Editing a minibinder against MtrA

The starting design was a 63-residue minibinder, modelled with one strand and one helix lying against the bacterial DNA-binding response regulator MtrA.

Target sequence: MAKKRIFVADDQEEVLSLLKDFLTGEGFEVMVSKESKNVLRLIRSFKPNLILLDLLMPDLGGFDVCEILNNEPQTRGIPIIVISGLSAPEDIKKSYRLGVVDYLVKPFSLPDMLAKINKAICNKETPF

Starting binder: MERYYTFRVRLLLPDRPRDLRLRFPGRGPEEAFRRIVRLLFEYGFDFRISPADGSALREARPQ

Backbone model:
Amino acid sequence: MAKKRIFVADDQEEVLSLLKDFLTGEGFEVMVSKESKNVLRLIRSFKPNLILLDLLMPDLGGFDVCEILNNEPQTRGIPIIVISGLSAPEDIKKSYRLGVVDYLVKPFSLPDMLAKINKAICNKETPF
Amino acid sequence: MERYYTFRVRLLLPDRPRDLRLRFPGRGPEEAFRRIVRLLFEYGFDFRISPADGSALREARPQ
């Protein structure tokens, strides 16, 4: 069976290293990006089954990335889970209005993250 | 000048342990070690850590 693909965008290299190794060990194929400027291009070529996205990346901004991904035919079906240090209710609400399927406030539990990832991927495969 | 150092990390998660190999930058292995420990401590992990190349570093736990 083909491994599910997870794309992770975060400007903290340490978080990327942790998540890449953890999720690879859980059986996923993982691509990471430290810079927001490459995120859209990499997502289009990698074609992930799920995106973990940090809202606080410089340049394009995480909310703009969510909006673009959810408006493009090639990517709008890919579940997005936000991982962020932002915990204000307004930021969380804005993420969901932009089509994000779940939200993890840093620092977050790795088992909780894994459960949310599996739920999001399962829901897409059974969309009824 | 920064180089990458690899550490073996065992995360003691509630369901089962996870064995990871983390590469972090530093001007020496001690700086890279401190960066890994800081991340793992910030996330509240119970963990054991050792250098991947057999260097003698001490086991660290949060708190």

All structures and binding changes here were predicted by computer, and none was measured at the bench.

The binder's second strand ran along a target helix, with backbone hydrogen bonds from R21 to target D21 and from R23 to target S17. On that strand, L20 rested against target D21 and F22, L22 against target L18, and F24 against target E14 and S17. Binder R16 and R18 formed salt bridges with target E26, while Y4 hydrogen-bonded to target E13. From the binder's first helix and the loop after it, L39 met target E14 and L18, Y43 covered target P107 and F108, and F45 touched target L110. Each design was made from the best one so far, called the parent sequence.

1. With L11R/L13I/F45M, the binder was predicted to hold MtrA more loosely than the parent sequence did. Binder L11 had grazed target L110, L13 had rested on target P111, and F45 had leaned on target L110. The variant could not be placed reliably, so its contacts were unknown. An arginine beside this nonpolar patch may have been costly, but the edits were not separated, and all were dropped.

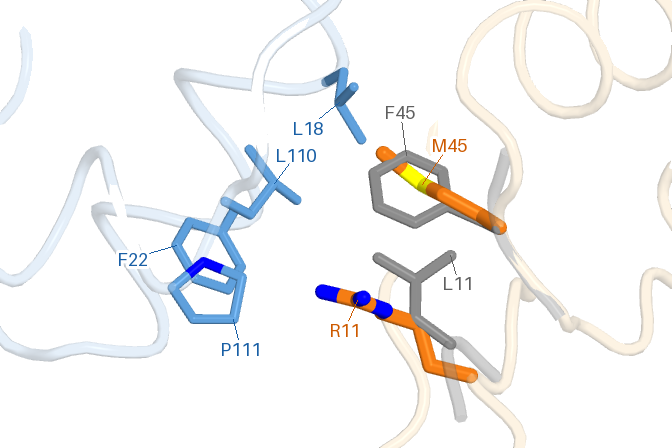
L11R and F45M laid onto the earlier design's pose near target L18, F22, L110 and P111, with old side chains gray, new ones orange and target residues blue. The close-ups each come from a single predicted structure, whose polar contacts are dashed; a bond that most other predictions lack is treated as absent in the text.

2. Compared with the parent sequence, the binder carrying P25R/L39F showed a large gain in predicted affinity. P25 had hardly reached target E13, whereas R25 lay against it and formed a salt bridge. F39 kept the leucine's contacts with target E14 and L18 and added V15, and binder F45 now reached target L18 too. Both the charge pairing and the fuller packing of an aromatic ring were plausible contributors. The pair was carried forward.

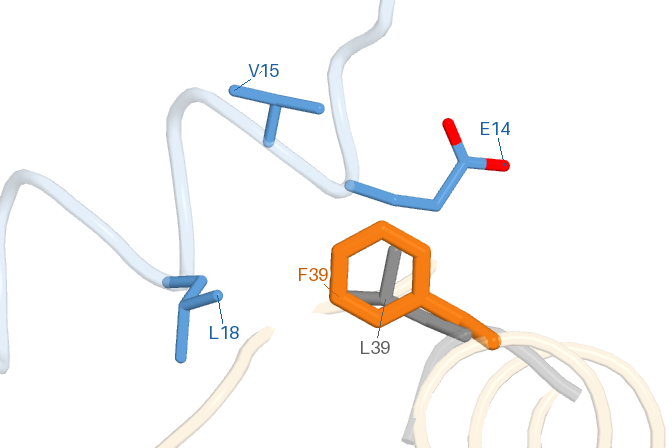
L39F with target E14, V15 and L18.

3. After R16W/R21E/F24L, the binder was expected to lose affinity relative to the parent sequence. W16 traded the salt bridge to target E26 for nonpolar contact with target F22, P111 and L114. E21 kept the backbone bond to target D21 but put one acid near another, and L24 touched target E13 as well as E14. Binder R25 swapped its salt bridge with target E13 for a backbone hydrogen bond, and binder R35 took over the bridge. The new packing apparently did not repay the other changes, and the edits were discarded.

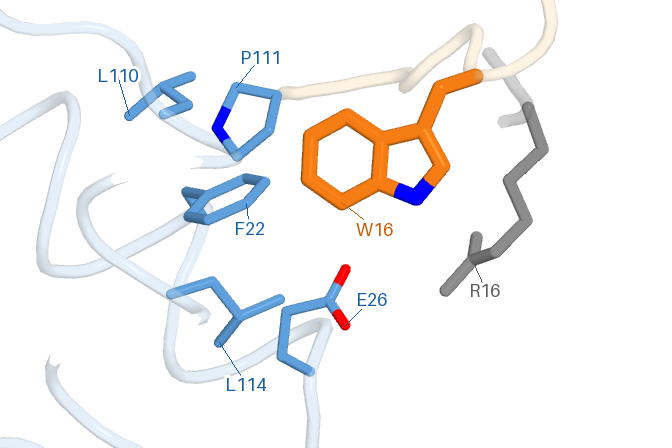
R16W with target F22, E26, L110, P111 and L114.

4. E42R was evaluated, and this binder was computed to bind about as strongly as the parent sequence. The position, on the first helix, only brushed target P107 with either side chain. Reversing the charge seemed to matter little without a close charged partner, and the parent sequence stayed as it was.

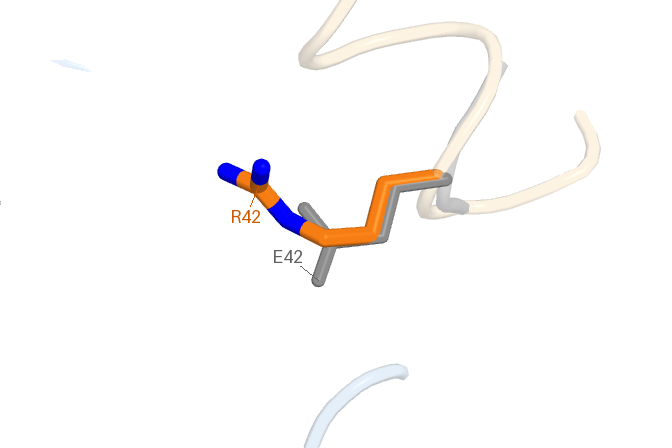
E42R, with no target residue close enough to be drawn.

5. With P14W, the modelled binder held the target more loosely. The loop proline had made glancing contact with target P111, and the tryptophan found no lasting partner. Proline restricts the backbone, so its removal may have unsettled the loop with nothing gained in return. The edit was not kept.

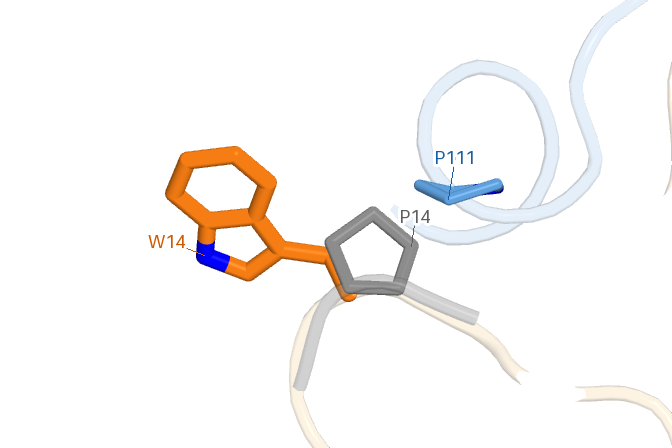
P14W with target P111.

6. Relative to the parent sequence, the binder carrying P51S showed a gain in predicted affinity. Neither residue at this second-helix position made sustained contact with MtrA, and elsewhere binder R25 stopped packing against target E13. The contacts did not explain the gain, although replacing a proline can relieve strain in a helix. S51 joined the parent sequence.

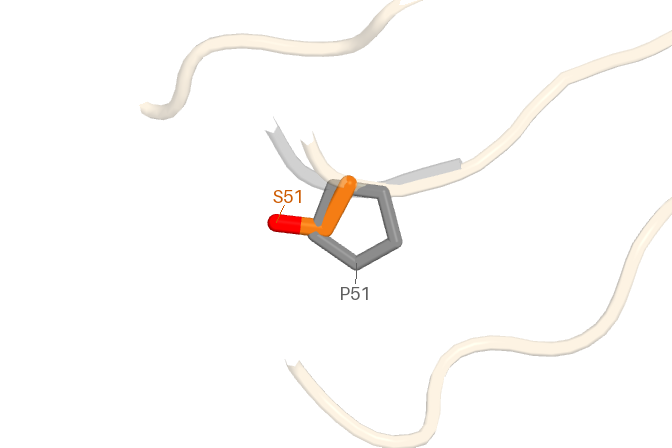
P51S, with no target residue near enough to show.

7. After L20F, predicted affinity fell far below that of the parent sequence. The leucine on the second strand had fitted against target D21 and F22, and the variant gave no dependable bound arrangement. A rigid ring may have been too bulky where the strand approached the target helix. L20 was retained.

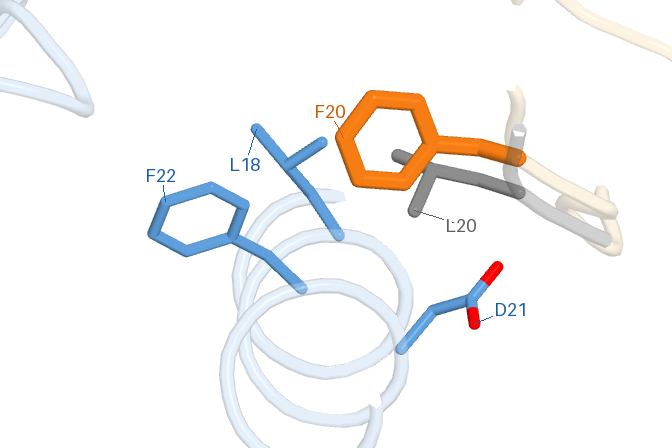
L20F with target L18, D21 and F22.

8. E42R/D46S was evaluated, and its predicted binding was about as strong as that of the parent sequence. R42 skimmed target P107 as the glutamate had, and loop position 46 had no regular partner before or after. Making this corner of the binder more positive brought no evident benefit, and the pair was not adopted.

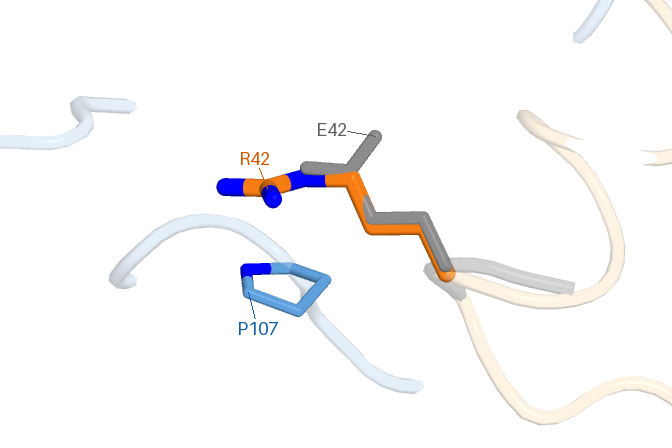
E42R with target P107.

9. With E42R alone, now on the parent sequence containing S51, the binder was predicted to hold the target about as tightly as before. The arginine came marginally within reach of target Q12 as well as P107. Such light contacts apparently added little, and the parent sequence was unchanged.

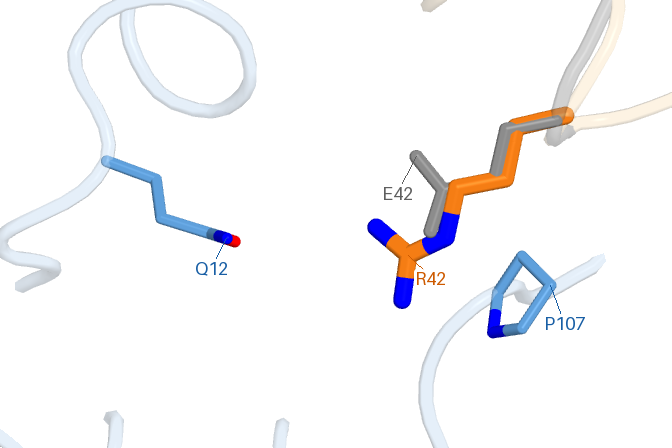
E42R with target Q12 and P107.

10. Compared with the parent sequence, the binder carrying P29E/I36L/R58A showed a large loss of computed affinity. Positions 29 and 36 in the first helix and 58 in the second had no stable contact with MtrA in either version. Binder F45 came away from target L18, but that hardly explained so large a drop. A disturbance of the binder's own fold was one possibility. The edits were dropped.

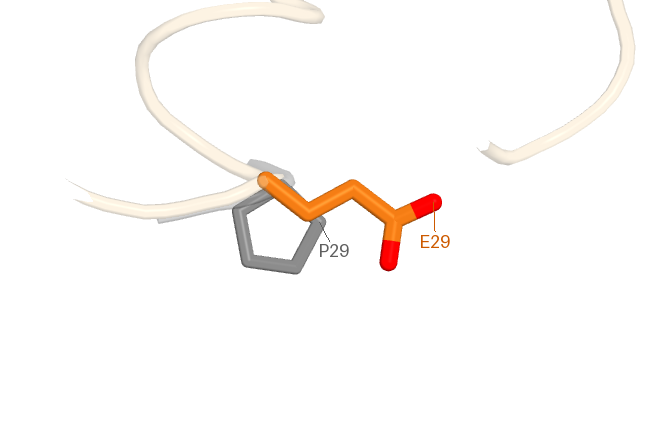
P29E, with no target residue within drawing distance.

11. After L13F/F33A, the binder was expected to lose a great deal of affinity. In the parent sequence, loop residue L13 by now lay against target F22, whereas F13 settled on target L110 and P111. Position 33 in the first helix had no steady target partner, but cutting a phenylalanine down to alanine could have hollowed the binder's core. Either edit might have been responsible, and neither was kept.

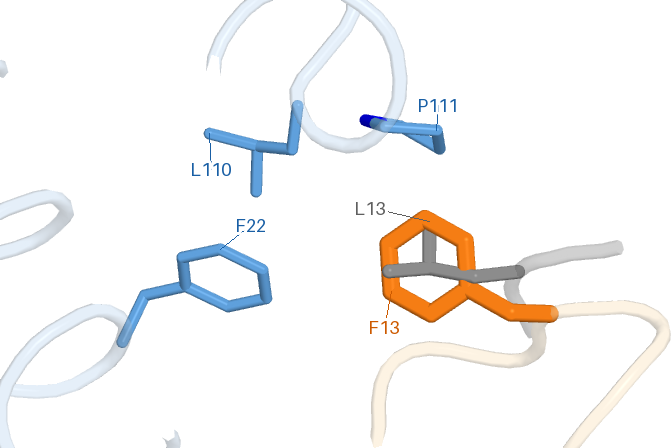
L13F with target F22, L110 and P111.

12. L13V/R21E/F45M was evaluated, and this binder was predicted to bind far more weakly than the parent sequence. The shorter V13 no longer reached target F22, and M45 held on to target L110 but not L18. E21 preserved the backbone bond to target D21, again bringing like charges near each other. Lost loop packing and repulsion may both have counted, and the set was rejected.

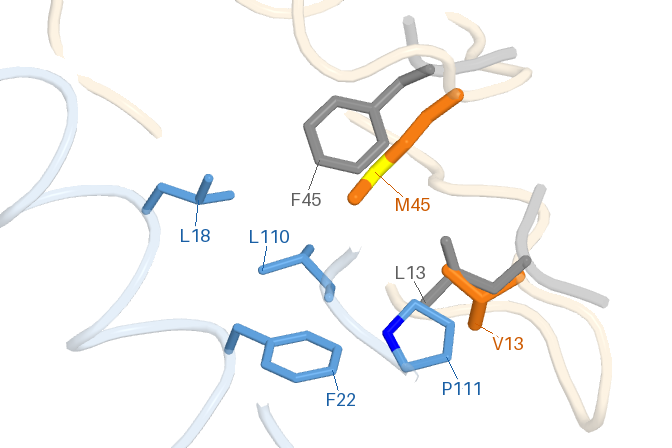
F45M and L13V with target L18, F22, L110 and P111.

13. With R21Y/F45I, the modelled binder held MtrA more loosely. Y21 maintained the backbone bond to target D21 but removed a positive charge near that acid. I45 touched target L110 without reaching L18, and binder L22 also lost its contact with target L18. The missing charge or the looser seating of the strand could have accounted for the loss. Both edits were left behind.

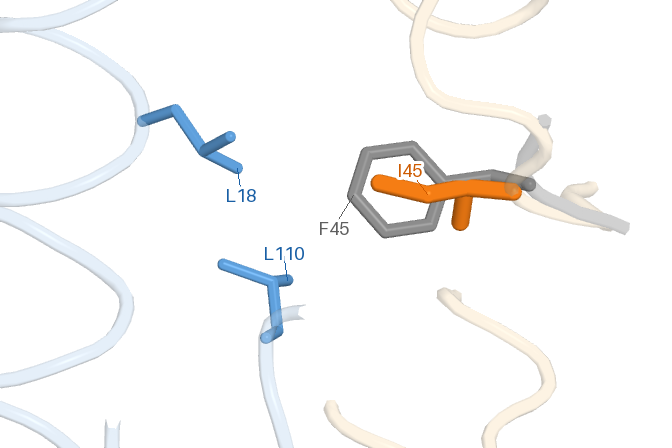
F45I with target L18 and L110.

14. Against the parent sequence, the binder carrying R23S/Y43F showed a loss of predicted affinity. S23 still made the backbone bond to target S17, and F43 still covered target P107 and F108, although binder L13 slipped off target F22. Contacts at the edited sites thus offered no explanation. The arginine's charge near an acidic helix or the tyrosine's hydroxyl may have mattered, and both original residues stayed.

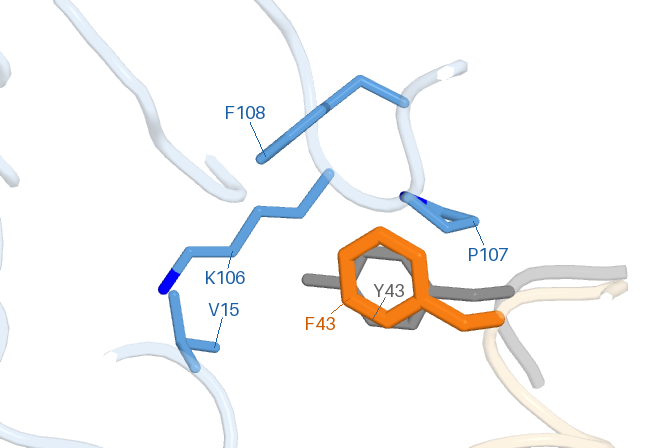
Y43F with target V15, K106, P107 and F108.

15. After L22Y/F24I, computed affinity dropped sharply relative to the parent sequence. Binder L22 had sat on target L18 and F24 on target E14, and no trustworthy placement emerged for the variant. A larger, more polar tyrosine may have fitted poorly against the target leucine, while isoleucine lacked the broad face of the ring it replaced. The pair was discarded.

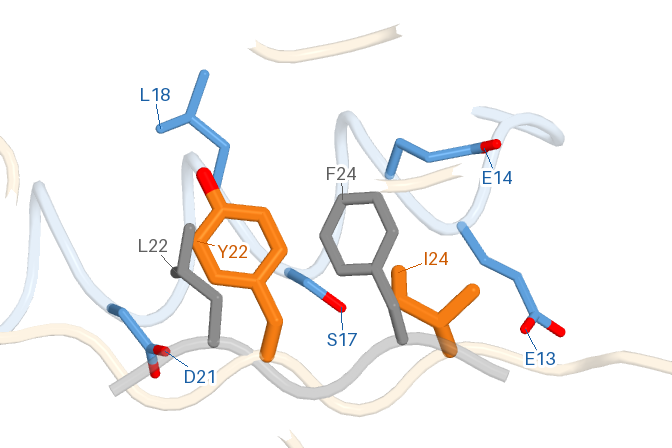
L22Y and F24I with target E13, E14, S17, L18 and D21.

16. Y4R/Y43Q was evaluated, and this binder was expected to bind much more weakly than the parent sequence. On the first strand, R4 replaced the hydrogen bond to target E13 with a salt bridge. Q43 still met target P107 but lost F108. Giving up aromatic packing was a likely cost, though the edit at position 4 could also have hurt despite its new charge pair. Both tyrosines were retained.

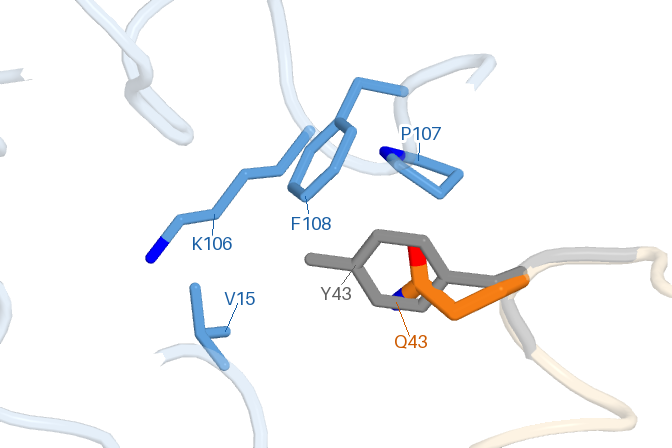
Y43Q with target V15, K106, P107 and F108.

17. With L12F/E42R/F45L, the binder was predicted to hold MtrA more tightly than the parent sequence did. R42 now lay against target P107, which the glutamate had only grazed. L45 kept target L110 while giving up L18, and position 12 on the first strand had no persistent target contact before or after. Since E42R alone had been neutral, the gain probably depended on at least one of its companions; perhaps the smaller leucine let the helix settle closer. All three edits were carried forward.

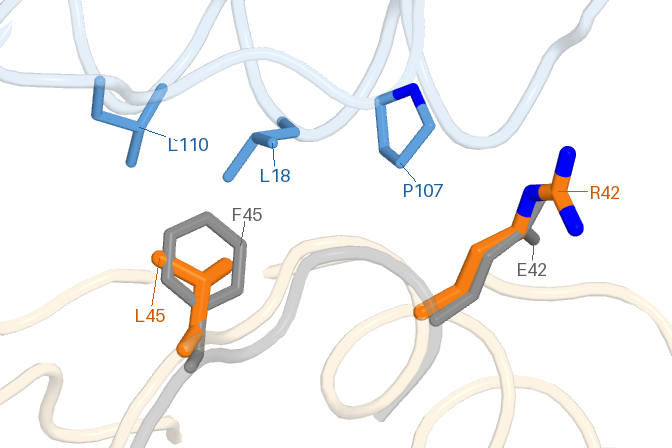
F45L and E42R with target L18, P107 and L110.

18. Compared with the new parent sequence, the binder carrying L20M showed a large loss of predicted affinity. Methionine met target D21 and F22 just as leucine had, while binder Y4 lost its packing against target E13. These contacts did little to explain the size of the loss. Together with L20F, the result suggested that the site needed leucine's compact, branched shape as well as its hydrophobicity. The edit was dropped.

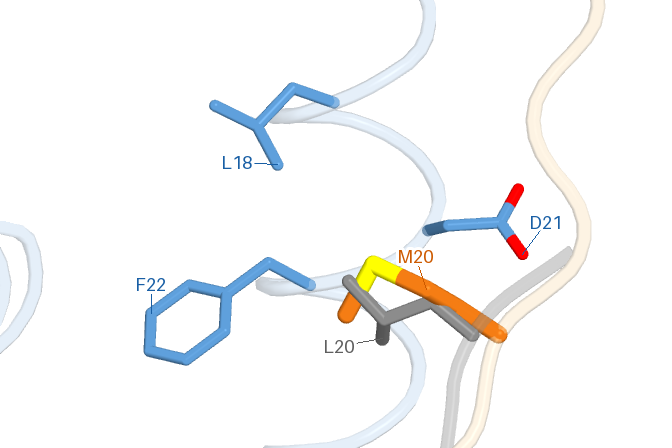
L20M with target L18, D21 and F22.

The best overall was design 17, which carried L12F/P25R/L39F/E42R/F45L/P51S. Its interface was modelled with confidence, and it was predicted to bind far better than the starting design.

Final binder: MERYYTFRVRLFLPDRPRDLRLRFRGRGPEEAFRRIVRFLFRYGLDFRISSADGSALREARPQ

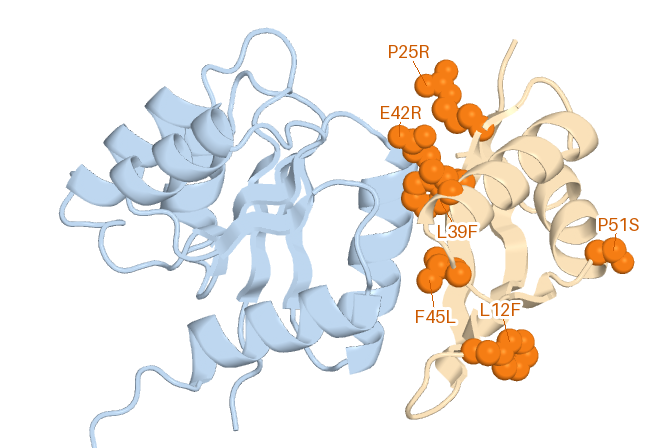
The final complex, with MtrA pale blue, the binder pale orange and the side chains that differ from the start as orange spheres.

Taken together, the predictions favored a binder that covered MtrA's nonpolar surface and placed arginines beside the acids at either end. Along the second strand, that meant leucines at 20 and 22 against target F22 and L18, phenylalanine at 24 against target E14, and backbone bonds from positions 21 and 23. Those bonds survived side-chain swaps, but the best designs kept both arginines. Binder R16 and R18 paired with target E26, while Y4 and R25 engaged target E13.

On the first helix, the predictions favored aromatic rings: F39 over target V15 and L18, and Y43 over target P107 and F108. The largest predicted gain came from introducing R25 and F39 together. In the loops, leucine suited position 13 beside target F22, and position 45 carried a nonpolar side chain against target L110, with leucine doing well alongside F12 and R42. Away from the interface, serine was preferred to proline at 51.

The clearest edits to avoid were phenylalanine or methionine at 20 and tryptophan at 14, each of which lowered predicted affinity on its own. Replacing L13, L22, F24 or Y43 was also disfavored, as were changes at first-helix positions 29, 33 and 36, although that evidence came only from combined edits.